# Side-chain substitutions in an antibody Fv against a CcmH Ig-like domain protein

The surface covered by this Fv was mostly loop, rich in proline, glycine and aliphatic side chains, with neighbouring strands and a little helix. It belongs to a cytochrome c-type biogenesis protein H (CcmH) Ig-like domain-containing protein from unclassified Elusimicrobiota.

Target sequence: MKRSAALAVALIAAASGACDWLTGDFRLTGTIEISPSLQARVPKTNSVLFIIAQNGGGVPVAVHRIVNPEFPATFKMSPEDLLVPGIRRRERLNVIALLNAHGNLGAPLPGDLEGRDEETVYPGDRGVRLRLNTAH

Starting Fv: VH: QVQLQQSGPRLVRPSQTLSLTCAISGDSINNIKDGWSWIRQSPSRGLEWLGRTYYFWKWSNDYAVSVKSRITVNPDTSRNQFTLQLNSVTPEDTALYYCAREKRKTGTIDIWGQGTLVTVSS VL: QSALTQPASVSGSPGQSITISCTGTSSDPFLMKLVSWYQQHPDKAPKVLLYEVSKRASGVSSRFSGSKSGNTASLTISGLQAEDQADYHCSSLTSNYLIVFGGGTKLTVL

Predicted starting complex, target first:
């Protein structure tokens, strides 16, 4: 039992290093709204909404896709959406929503609608709010 | 099925640039979940990951610290291929070079090219 | 000096189980979270066996299994067969998402 306590201390130290990183427990949730002035530009069919999380260096770390979204659109990003092996628990994130009619992910093209988060986002945040307010 | 086919010179003189090409069939180089890597193998150092290129929004690179000052990995999307350039080679760069597909999320190399033995000597 | 240490060689008889270890030697807190294992027969490219410590790649026999305890990952081969004679490599990721390999282990089937 005393050897098990020493092993538990060693496991806690290893777990604390692992706790700095999110691999299987990454979550981010929120809603995407659309500016009233852009409502008429929303494709009626065949639209794709991308939610992209970027780190402080502008590197995309996660992407989630919603086909033919209804606004306001709710989203949940999960470990399935990660593009990298893991991220730091306190990673500063910027979240971008991109709506298009062509379904391709890339730099915005003419006709694409975009919105960005107002504040820095961290992994695990709930209630992230974005508004599509820019037309390309 | 995905295949990687390597090509390039097998003999390079010291101080020159080692240049290899990897052609991809059965897959697209700009898949956002994949990285495209170069790995080399020698008796003295075993397997050594050199670097990758990957696409999301734009092309980006990550390089091993040991070669970062000398290496470039470039995509060629029009030909669906990618290249290795390793500058200022020495005999210690003699190795069997592999191109590879990497799953970015796990760091797993799931597809390997056939290998190209490159000798660096006078 | 590799960030991952493997034994240089391991041997076993047909039908036995053997284990190959891969130990992280770096203080990198991410090292050993996502371990992969590769089998390499002579004059062939490596082939992935396991990823994410214990998940088998498509088409890989259930005789191959993986585990991790602390800073050591293990590849276990049960029901050892002559064709299992090969080199085995582990790999992992650094906190900067760089791939590192172990030194490799030569498995001899007696």
């Amino acid at each position: 039992m005393k050897r098990s306590a020493a092993l538990a201390v060693a496991l806690i130290a290893a777990a604390s290093g692992a706790c700095d990183w999110l691999t299987g427990d990454f979550r981010l949730t929120g809603t995407i709204e659309i500016s009233p002035s852009l409502q008429a530009r929303v494709p009626k069919t065949n639209s794709v909404l991308f939610i992209i999380a970027q780190n402080g260096g502008g590197v995309p770390v996660a992407v989630h896709r919603i086909v033919n979204p209804e606004f306001p659109a709710t989203f949940k990003m999960s470990p399935e959406d990660l593009l990298v092996p893991g991220i730091r628990r306190r990673e500063r994130l910027n979240v971008i929503a991109l709506l298009n009619a062509h379904g391709n992910l890339g730099a915005p093209l003419p006709g694409d609608l975009e919105g960005r988060d107002e504040e820095t986002v961290y992994p695990g945040d709930r209630g992230v709010r974005l508004r599509l307010n820019t037309a390309h | 099925q995905v295949q990687l086919q390597q090509s390039g010179p097998r003999l390079v003189r010291p101080s020159q640039t080692l240049s290899l090409t990897c052609a991809i069939s059965g897959d697209s180089i700009n898949n956002i979940k994949d990285g495209w890597s170069w790995i080399r193998q020698s008796p003295s150092r075993g397997l050594e990951w050199l670097g990758r290129t990957y696409y999301f929004w734009k092309w980006s690179n990550d390089y091993a610290v040991s070669v970062k000052s000398r290496i470039t990995v470039n995509p060629d999307t029009s030909r669906n291929q990618f290249t290795l350039q390793l500058n200022s080679v020495t005999p210690e760069d003699t190795a069997l070079y592999y191109c590879a597909r990497e799953k970015r999320k796990t760091g797993t190399i799931d597809i390997w090219g056939q290998g190209t033995l490159v000798t660096v000597s006078s | 000096q590799s960030a991952l240490t493997q034994p240089a060689s391991v041997s076993g008889s047909p039908g036995q189980s053997i284990t190959i270890s891969c130990t992280g030697t770096s203080s990198d807190p991410f090292l050993m979270k996502l371990v992969s294992w590769y089998q390499q027969h002579p004059d062939k490219a490596p082939k992935v066996l396991l990823y994410e410590v214990s998940k088998r790649a498509s088409g890989v026999s259930s005789r191959f299994s993986g585990s991790k305890s602390g800073n050591t990952a293990s590849l276990t081969i049960s029901g050892l067969q002559a064709e299992d004679q090969a080199d085995y490599h582990c790999s992992s990721l650094t906190s900067n998402y760089l791939i590192v390999f172990g030194g490799g282990t030569k498995l001899t089937v007696l």

Binder residues carry HC (heavy chain) or LC (light chain), and unprefixed residues are the target's. Numbering is sequential along each chain and follows no antibody scheme. All structures and outcomes were computed, not measured.

Initially, CDR-H2 lay against a hydrophobic patch including I52, P60 and L105, CDR-H3 reached P79, and the light chain covered W21 and the loop around P85. Each variant was built on the best design so far, the incumbent, and compared with it.

## 1. LC S95W

The thing to know about LC S95W is that it weakened the predicted interaction. The CDR-L3 serine had rested against W21, whereas the tryptophan variant could not be placed reliably. The indole may have been too bulky.

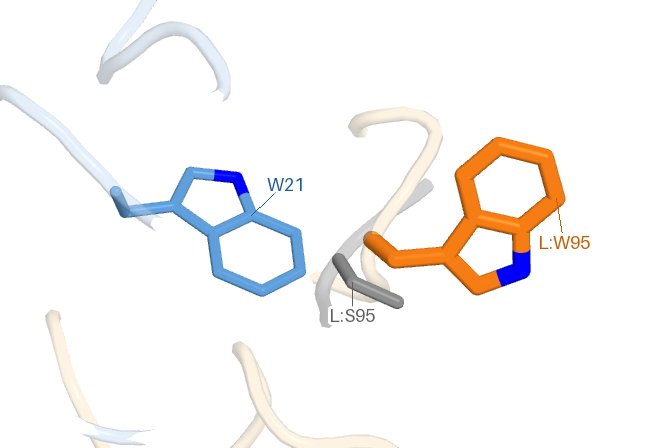
LC S95W beside W21, with the old side chain gray, the new one orange and target residues blue. In every panel, a dashed line is a polar contact in that particular model; the text follows the consensus of the predictions, so the two can differ.

## 2. HC K105A

In the HC K105A variant, modelled recognition was poorer than in the incumbent. The CDR-H3 lysine had hydrogen-bonded to the P79 backbone. A methyl group cannot do that, a plausible cause, although the variant gave no dependable pose to inspect.

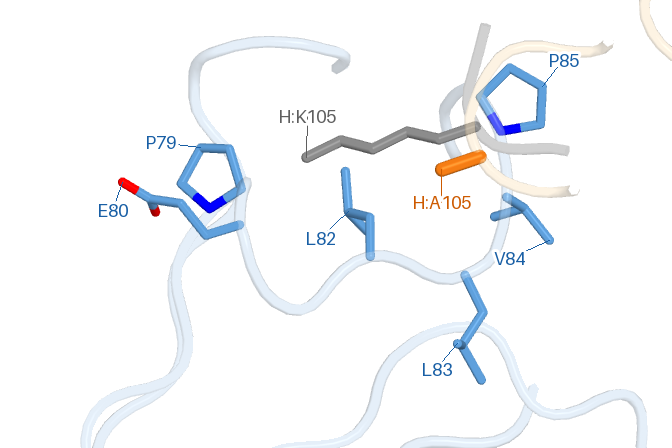
HC K105A with P79, E80 and L82 to P85.

## 3. LC L93V

Variant LC L93V behaved as an improved binder in the prediction and became the incumbent. Both side chains touched P85 from CDR-L3, so the contacts did not explain the gain. The shorter valine may have fitted the proline ring more comfortably.

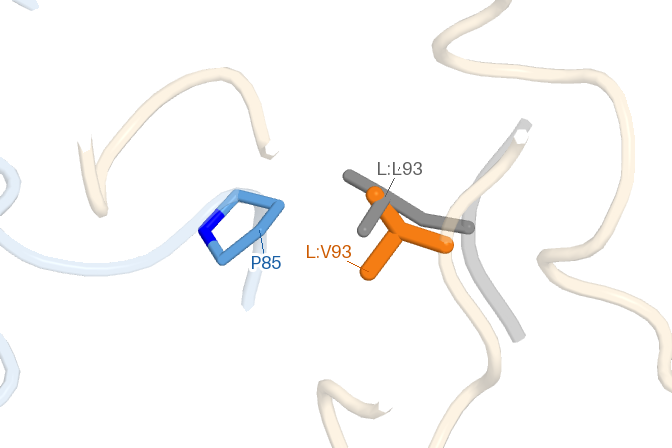
LC L93V beside P85.

## 4. LC F30V

LC F30V left the computed interaction about where it was, and the incumbent stayed. The CDR-L1 phenylalanine had covered W21, T23, P85 and G86, while valine reached only W21. LC Y97 also replaced LC S95 against W21. The ring's wider reach apparently added little.

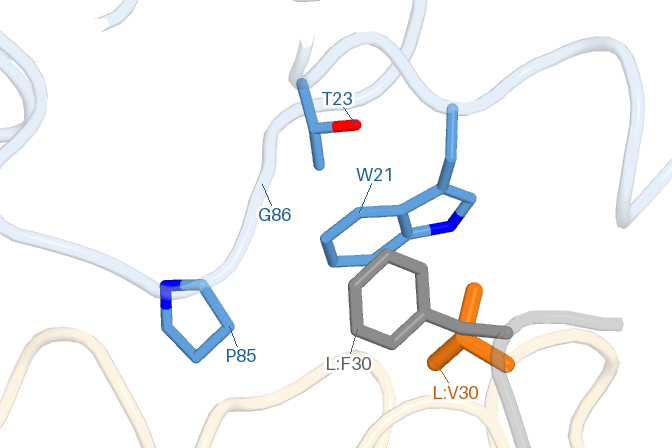
LC F30V with W21, T23, P85 and G86.

## 5. LC F30I

With LC F30I, predicted recognition roughly equalled the incumbent's, so phenylalanine was retained. Isoleucine likewise kept only W21, suggesting that a hydrophobic contact with that indole was enough here.

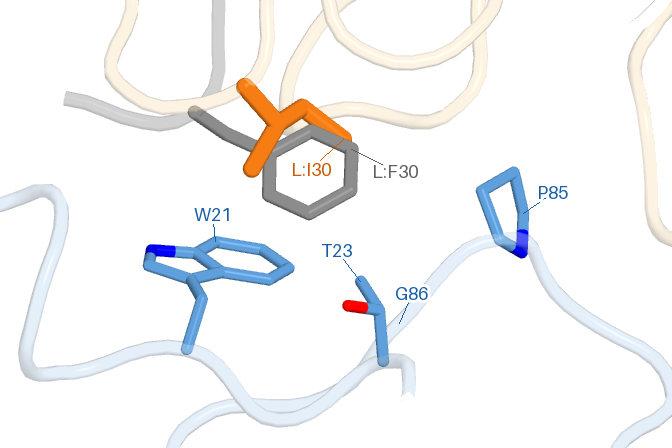
LC F30I with W21, T23, P85 and G86.

## 6. HC K105I

Variant HC K105I was modelled as a compromised binder. Lysine had lain against L82 while bonding to the P79 backbone. Isoleucine touched L82, L83 and V84 but lost the bond. Elsewhere, HC W57 traded I96 for L98 and L105, and LC V93 left P85. Taken with the alanine result, this suggested that the polar anchor mattered more than extra hydrophobic packing.

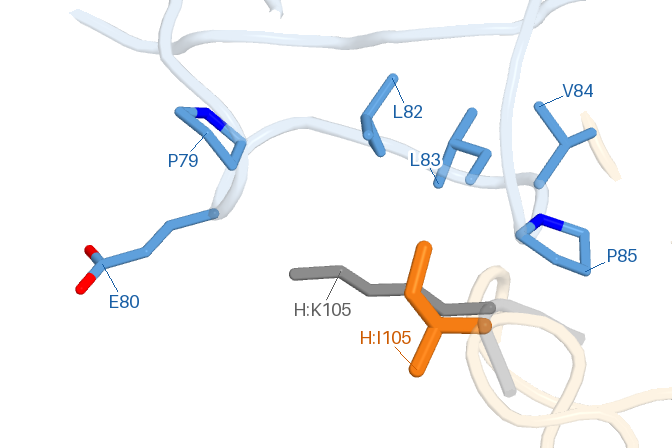
HC K105I with P79, E80 and L82 to P85.

## 7. HC Y55F

HC Y55F made little difference to the predicted interaction and was not adopted. The CDR-H2 tyrosine had only grazed L105, G106 and A107, and phenylalanine grazed L105 and G106. The hydroxyl seemed to contribute little in this pose.

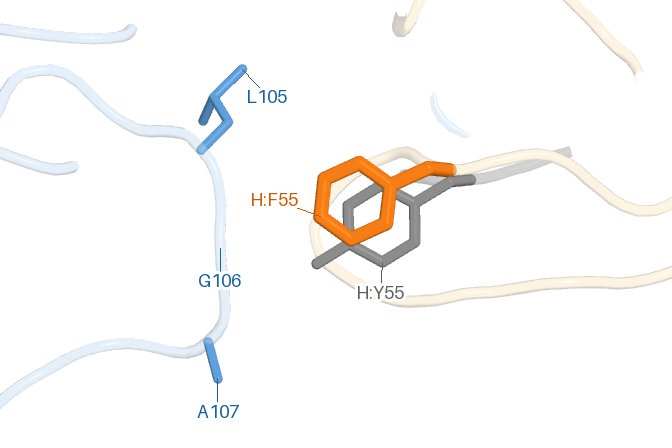
HC Y55F with L105, G106 and A107.

## 8. LC Y97L

In the LC Y97L variant, computed recognition fell below the incumbent's. The CDR-L3 tyrosine had lain along V84, P85 and G86 and hydrogen-bonded to the G86 backbone. Leucine kept V84 and P85 but let go of G86, which may have mattered in this particular incumbent.

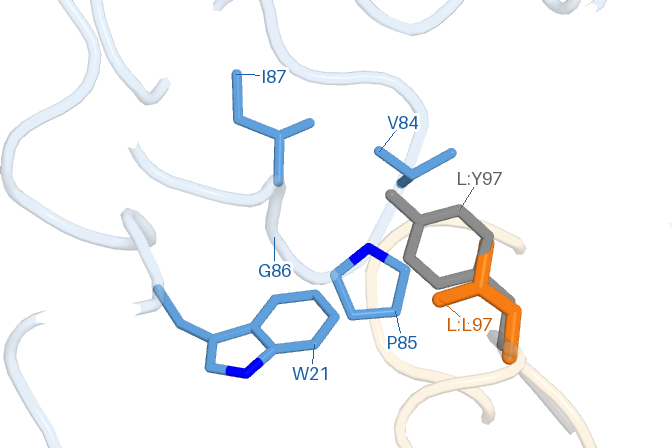
LC Y97L with W21 and V84 to I87.

## 9. LC Y97N

Variant LC Y97N came out as a weaker predicted binder. Of the tyrosine's partners, asparagine retained only P85. Although polar, it did not recover the G86 hydrogen bond, perhaps for lack of reach.

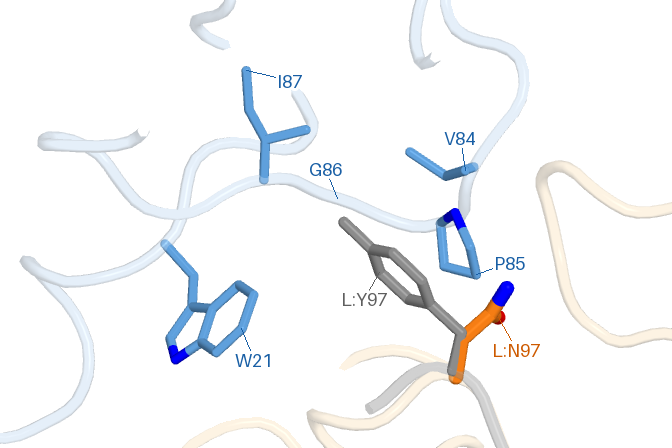
LC Y97N with W21 and V84 to I87.

## 10. HC Y54V

The thing to know about HC Y54V is that it greatly strengthened the predicted interaction, and it joined LC L93V in the incumbent. The position itself hardly met the target: tyrosine brushed V59, and valine brushed P60.

The larger changes were nearby. HC I32 gained P60, and HC Y55 settled against L105 and hydrogen-bonded to the G106 backbone. Meanwhile HC F56 left L83, and HC W57 left I52 and I96. Removing a bulky ring probably let CDR-H2 reseat against the L105 loop.

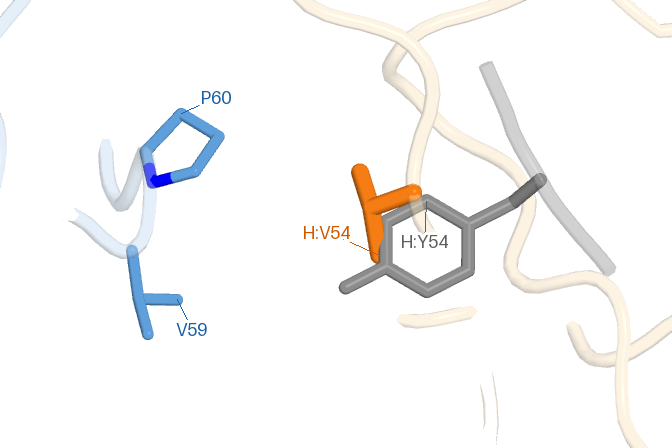
HC Y54V with V59 and P60.

## 11. HC W57M

With HC W57M, modelled recognition was far poorer than in the incumbent. Tryptophan had spanned P108, E114 and H136, with a main-chain hydrogen bond to the L105 backbone. Methionine instead touched L98 and L105, without that bond. HC I32 lost P60 and L105, and HC Y55 lost L105. New contacts from HC F56 and LC F30 evidently did not compensate.

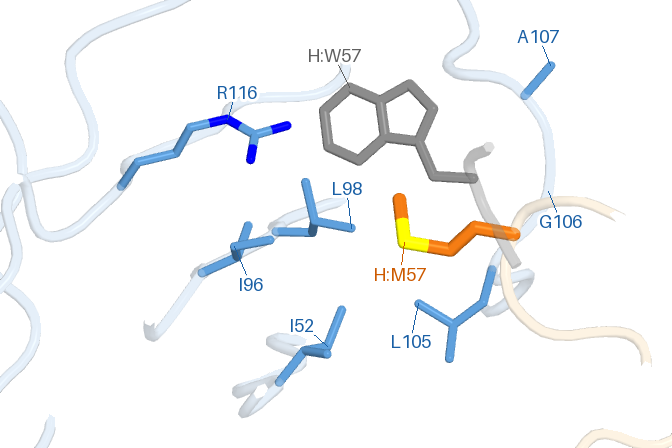
HC W57M with I52, I96, L98, L105 to A107 and R116.

## 12. HC W57I

Variant HC W57I behaved as a severely compromised binder in the model. Isoleucine met only L105, giving up the indole's contacts and the backbone bond. HC I32 and HC Y55 lost packing as they had with methionine, though HC F56 gained V63 and L83, and HC R104 bonded to the L83 backbone. Hydrophobicity alone seemed insufficient.

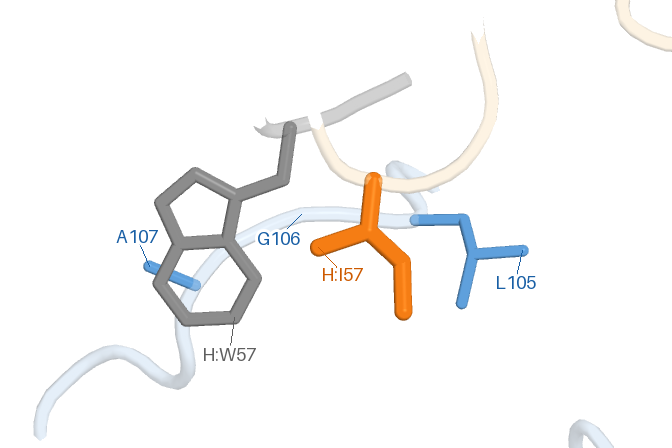
HC W57I with L105 to A107, the old binder superimposed on the new pose.

## 13. HC W57T

HC W57T sharply weakened the computed interaction. Threonine also touched only L105, and HC Y55 lost both its L105 packing and its G106 bond. A small side chain presumably could not bridge to P108, E114 and H136 as the indole had.

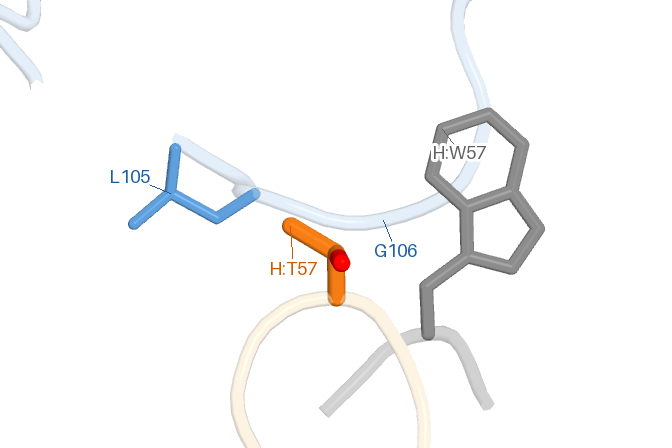
HC W57T with L105 and G106, the old binder superimposed on the new pose.

## 14. HC S60M

In the HC S60M variant, predicted recognition was far below the incumbent's. Serine had skimmed G58, V59 and P60, while methionine packed against P60. HC F56 and HC W57 gained contacts, but HC I32 lost P60, and HC Y55 lost L105 and its G106 bond. The longer side chain probably pushed CDR-H2 out of its favourable seating.

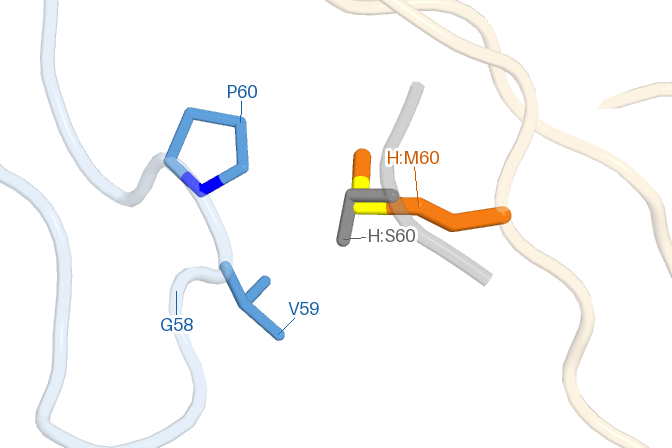
HC S60M with G58, V59 and P60.

## 15. LC L34V

Variant LC L34V was predicted to be an improved binder and was carried forward. Leucine and valine both met P85 from CDR-L1, while HC F56 gained I96 and LC Y97 lost W21. These shifts offered no clear cause, but as at LC 93, a shorter branched residue seemed to suit P85.

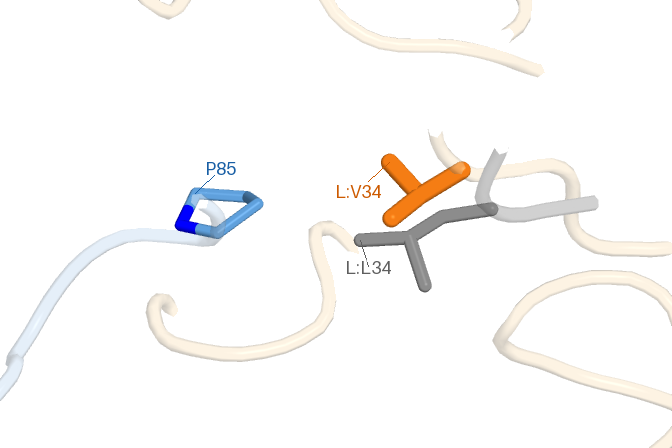
LC L34V beside P85.

## 16. HC W57L

HC W57L weakened the modelled interaction. In this incumbent, tryptophan had covered L98, P108, E114 and H136 and kept its backbone bond with L105. Leucine merely brushed L98, G106 to P108 and R116. HC Y55 gained a bond to the A107 backbone but lost those to L105 and G106, along with its L105 packing. Again, the indole appeared to support its neighbour.

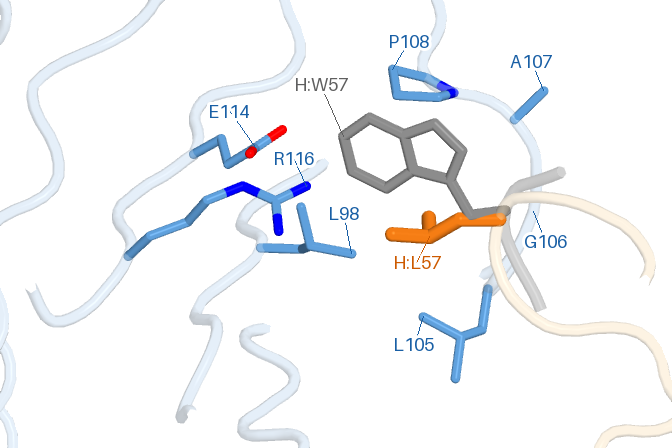
HC W57L with L98, L105 to P108, E114 and R116.

## 17. LC Y97L

With LC Y97L made on the updated incumbent, predicted recognition was about equal, and tyrosine stayed. It had contacted V61, V84 and P85 and bonded to the G86 backbone, whereas leucine kept only V84. The contacts did not explain why this loss was tolerated here but not in variant 8. The reseated heavy chain may have reduced reliance on this position.

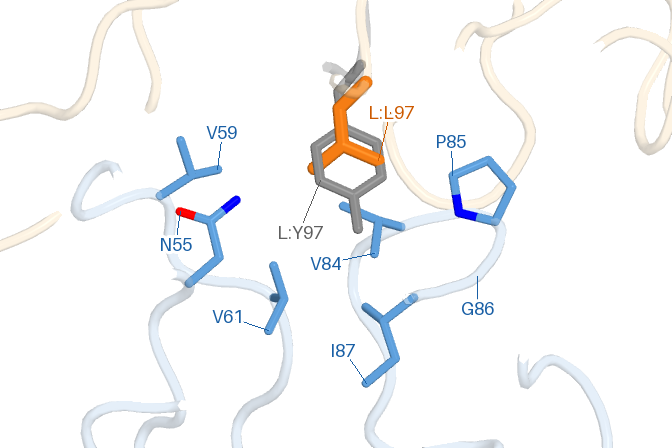
LC Y97L with N55, V59, V61 and V84 to I87.

## The best design and what the target wants

The best design combined HC Y54V, LC L34V and LC L93V. It was predicted to bind far better than the start, with a confidently modelled interface.

Final Fv: VH: QVQLQQSGPRLVRPSQTLSLTCAISGDSINNIKDGWSWIRQSPSRGLEWLGRTVYFWKWSNDYAVSVKSRITVNPDTSRNQFTLQLNSVTPEDTALYYCAREKRKTGTIDIWGQGTLVTVSS VL: QSALTQPASVSGSPGQSITISCTGTSSDPFLMKVVSWYQQHPDKAPKVLLYEVSKRASGVSSRFSGSKSGNTASLTISGLQAEDQADYHCSSVTSNYLIVFGGGTKLTVL

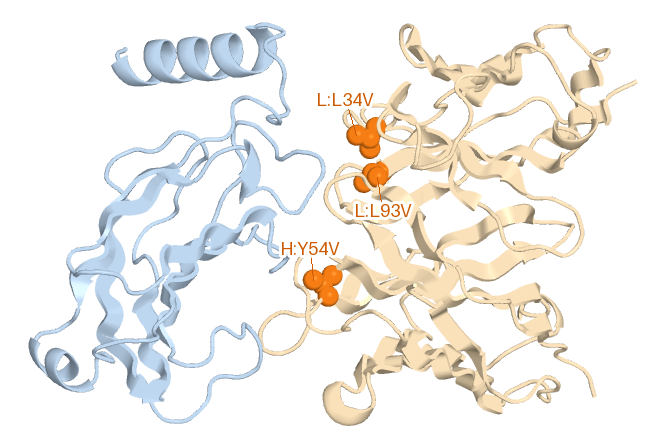
The whole final complex, with the target pale blue, the binder pale orange and side chains that differ from the start as orange spheres.

On the heavy chain, the predictions favoured an aromatic CDR-H2: HC Y55 against L105 and G106, HC F56 on I52, Q54, P60 and I96, and HC W57 across L98, P108, E114 and H136. Evidence was strongest for the tryptophan, since every replacement tried did worse. HC F56 was never varied, and HC Y55 was varied only before its contacts shifted. Near P60, the models preferred compact residues, valine at HC 54 and serine at HC 60. At HC 105 they preferred lysine, able to donate a hydrogen bond to the P79 backbone.

On the light chain, they favoured valines at LC 34 and LC 93 against P85, and serine over tryptophan at LC 95. LC 30 tolerated smaller hydrophobic residues against W21. Tyrosine was the safest choice at LC 97, though its advantage depended on the background.

The predictions argued against adding bulk beside P60, shrinking the HC 57 indole, and trading the lysine's hydrogen bond for more hydrophobic contact.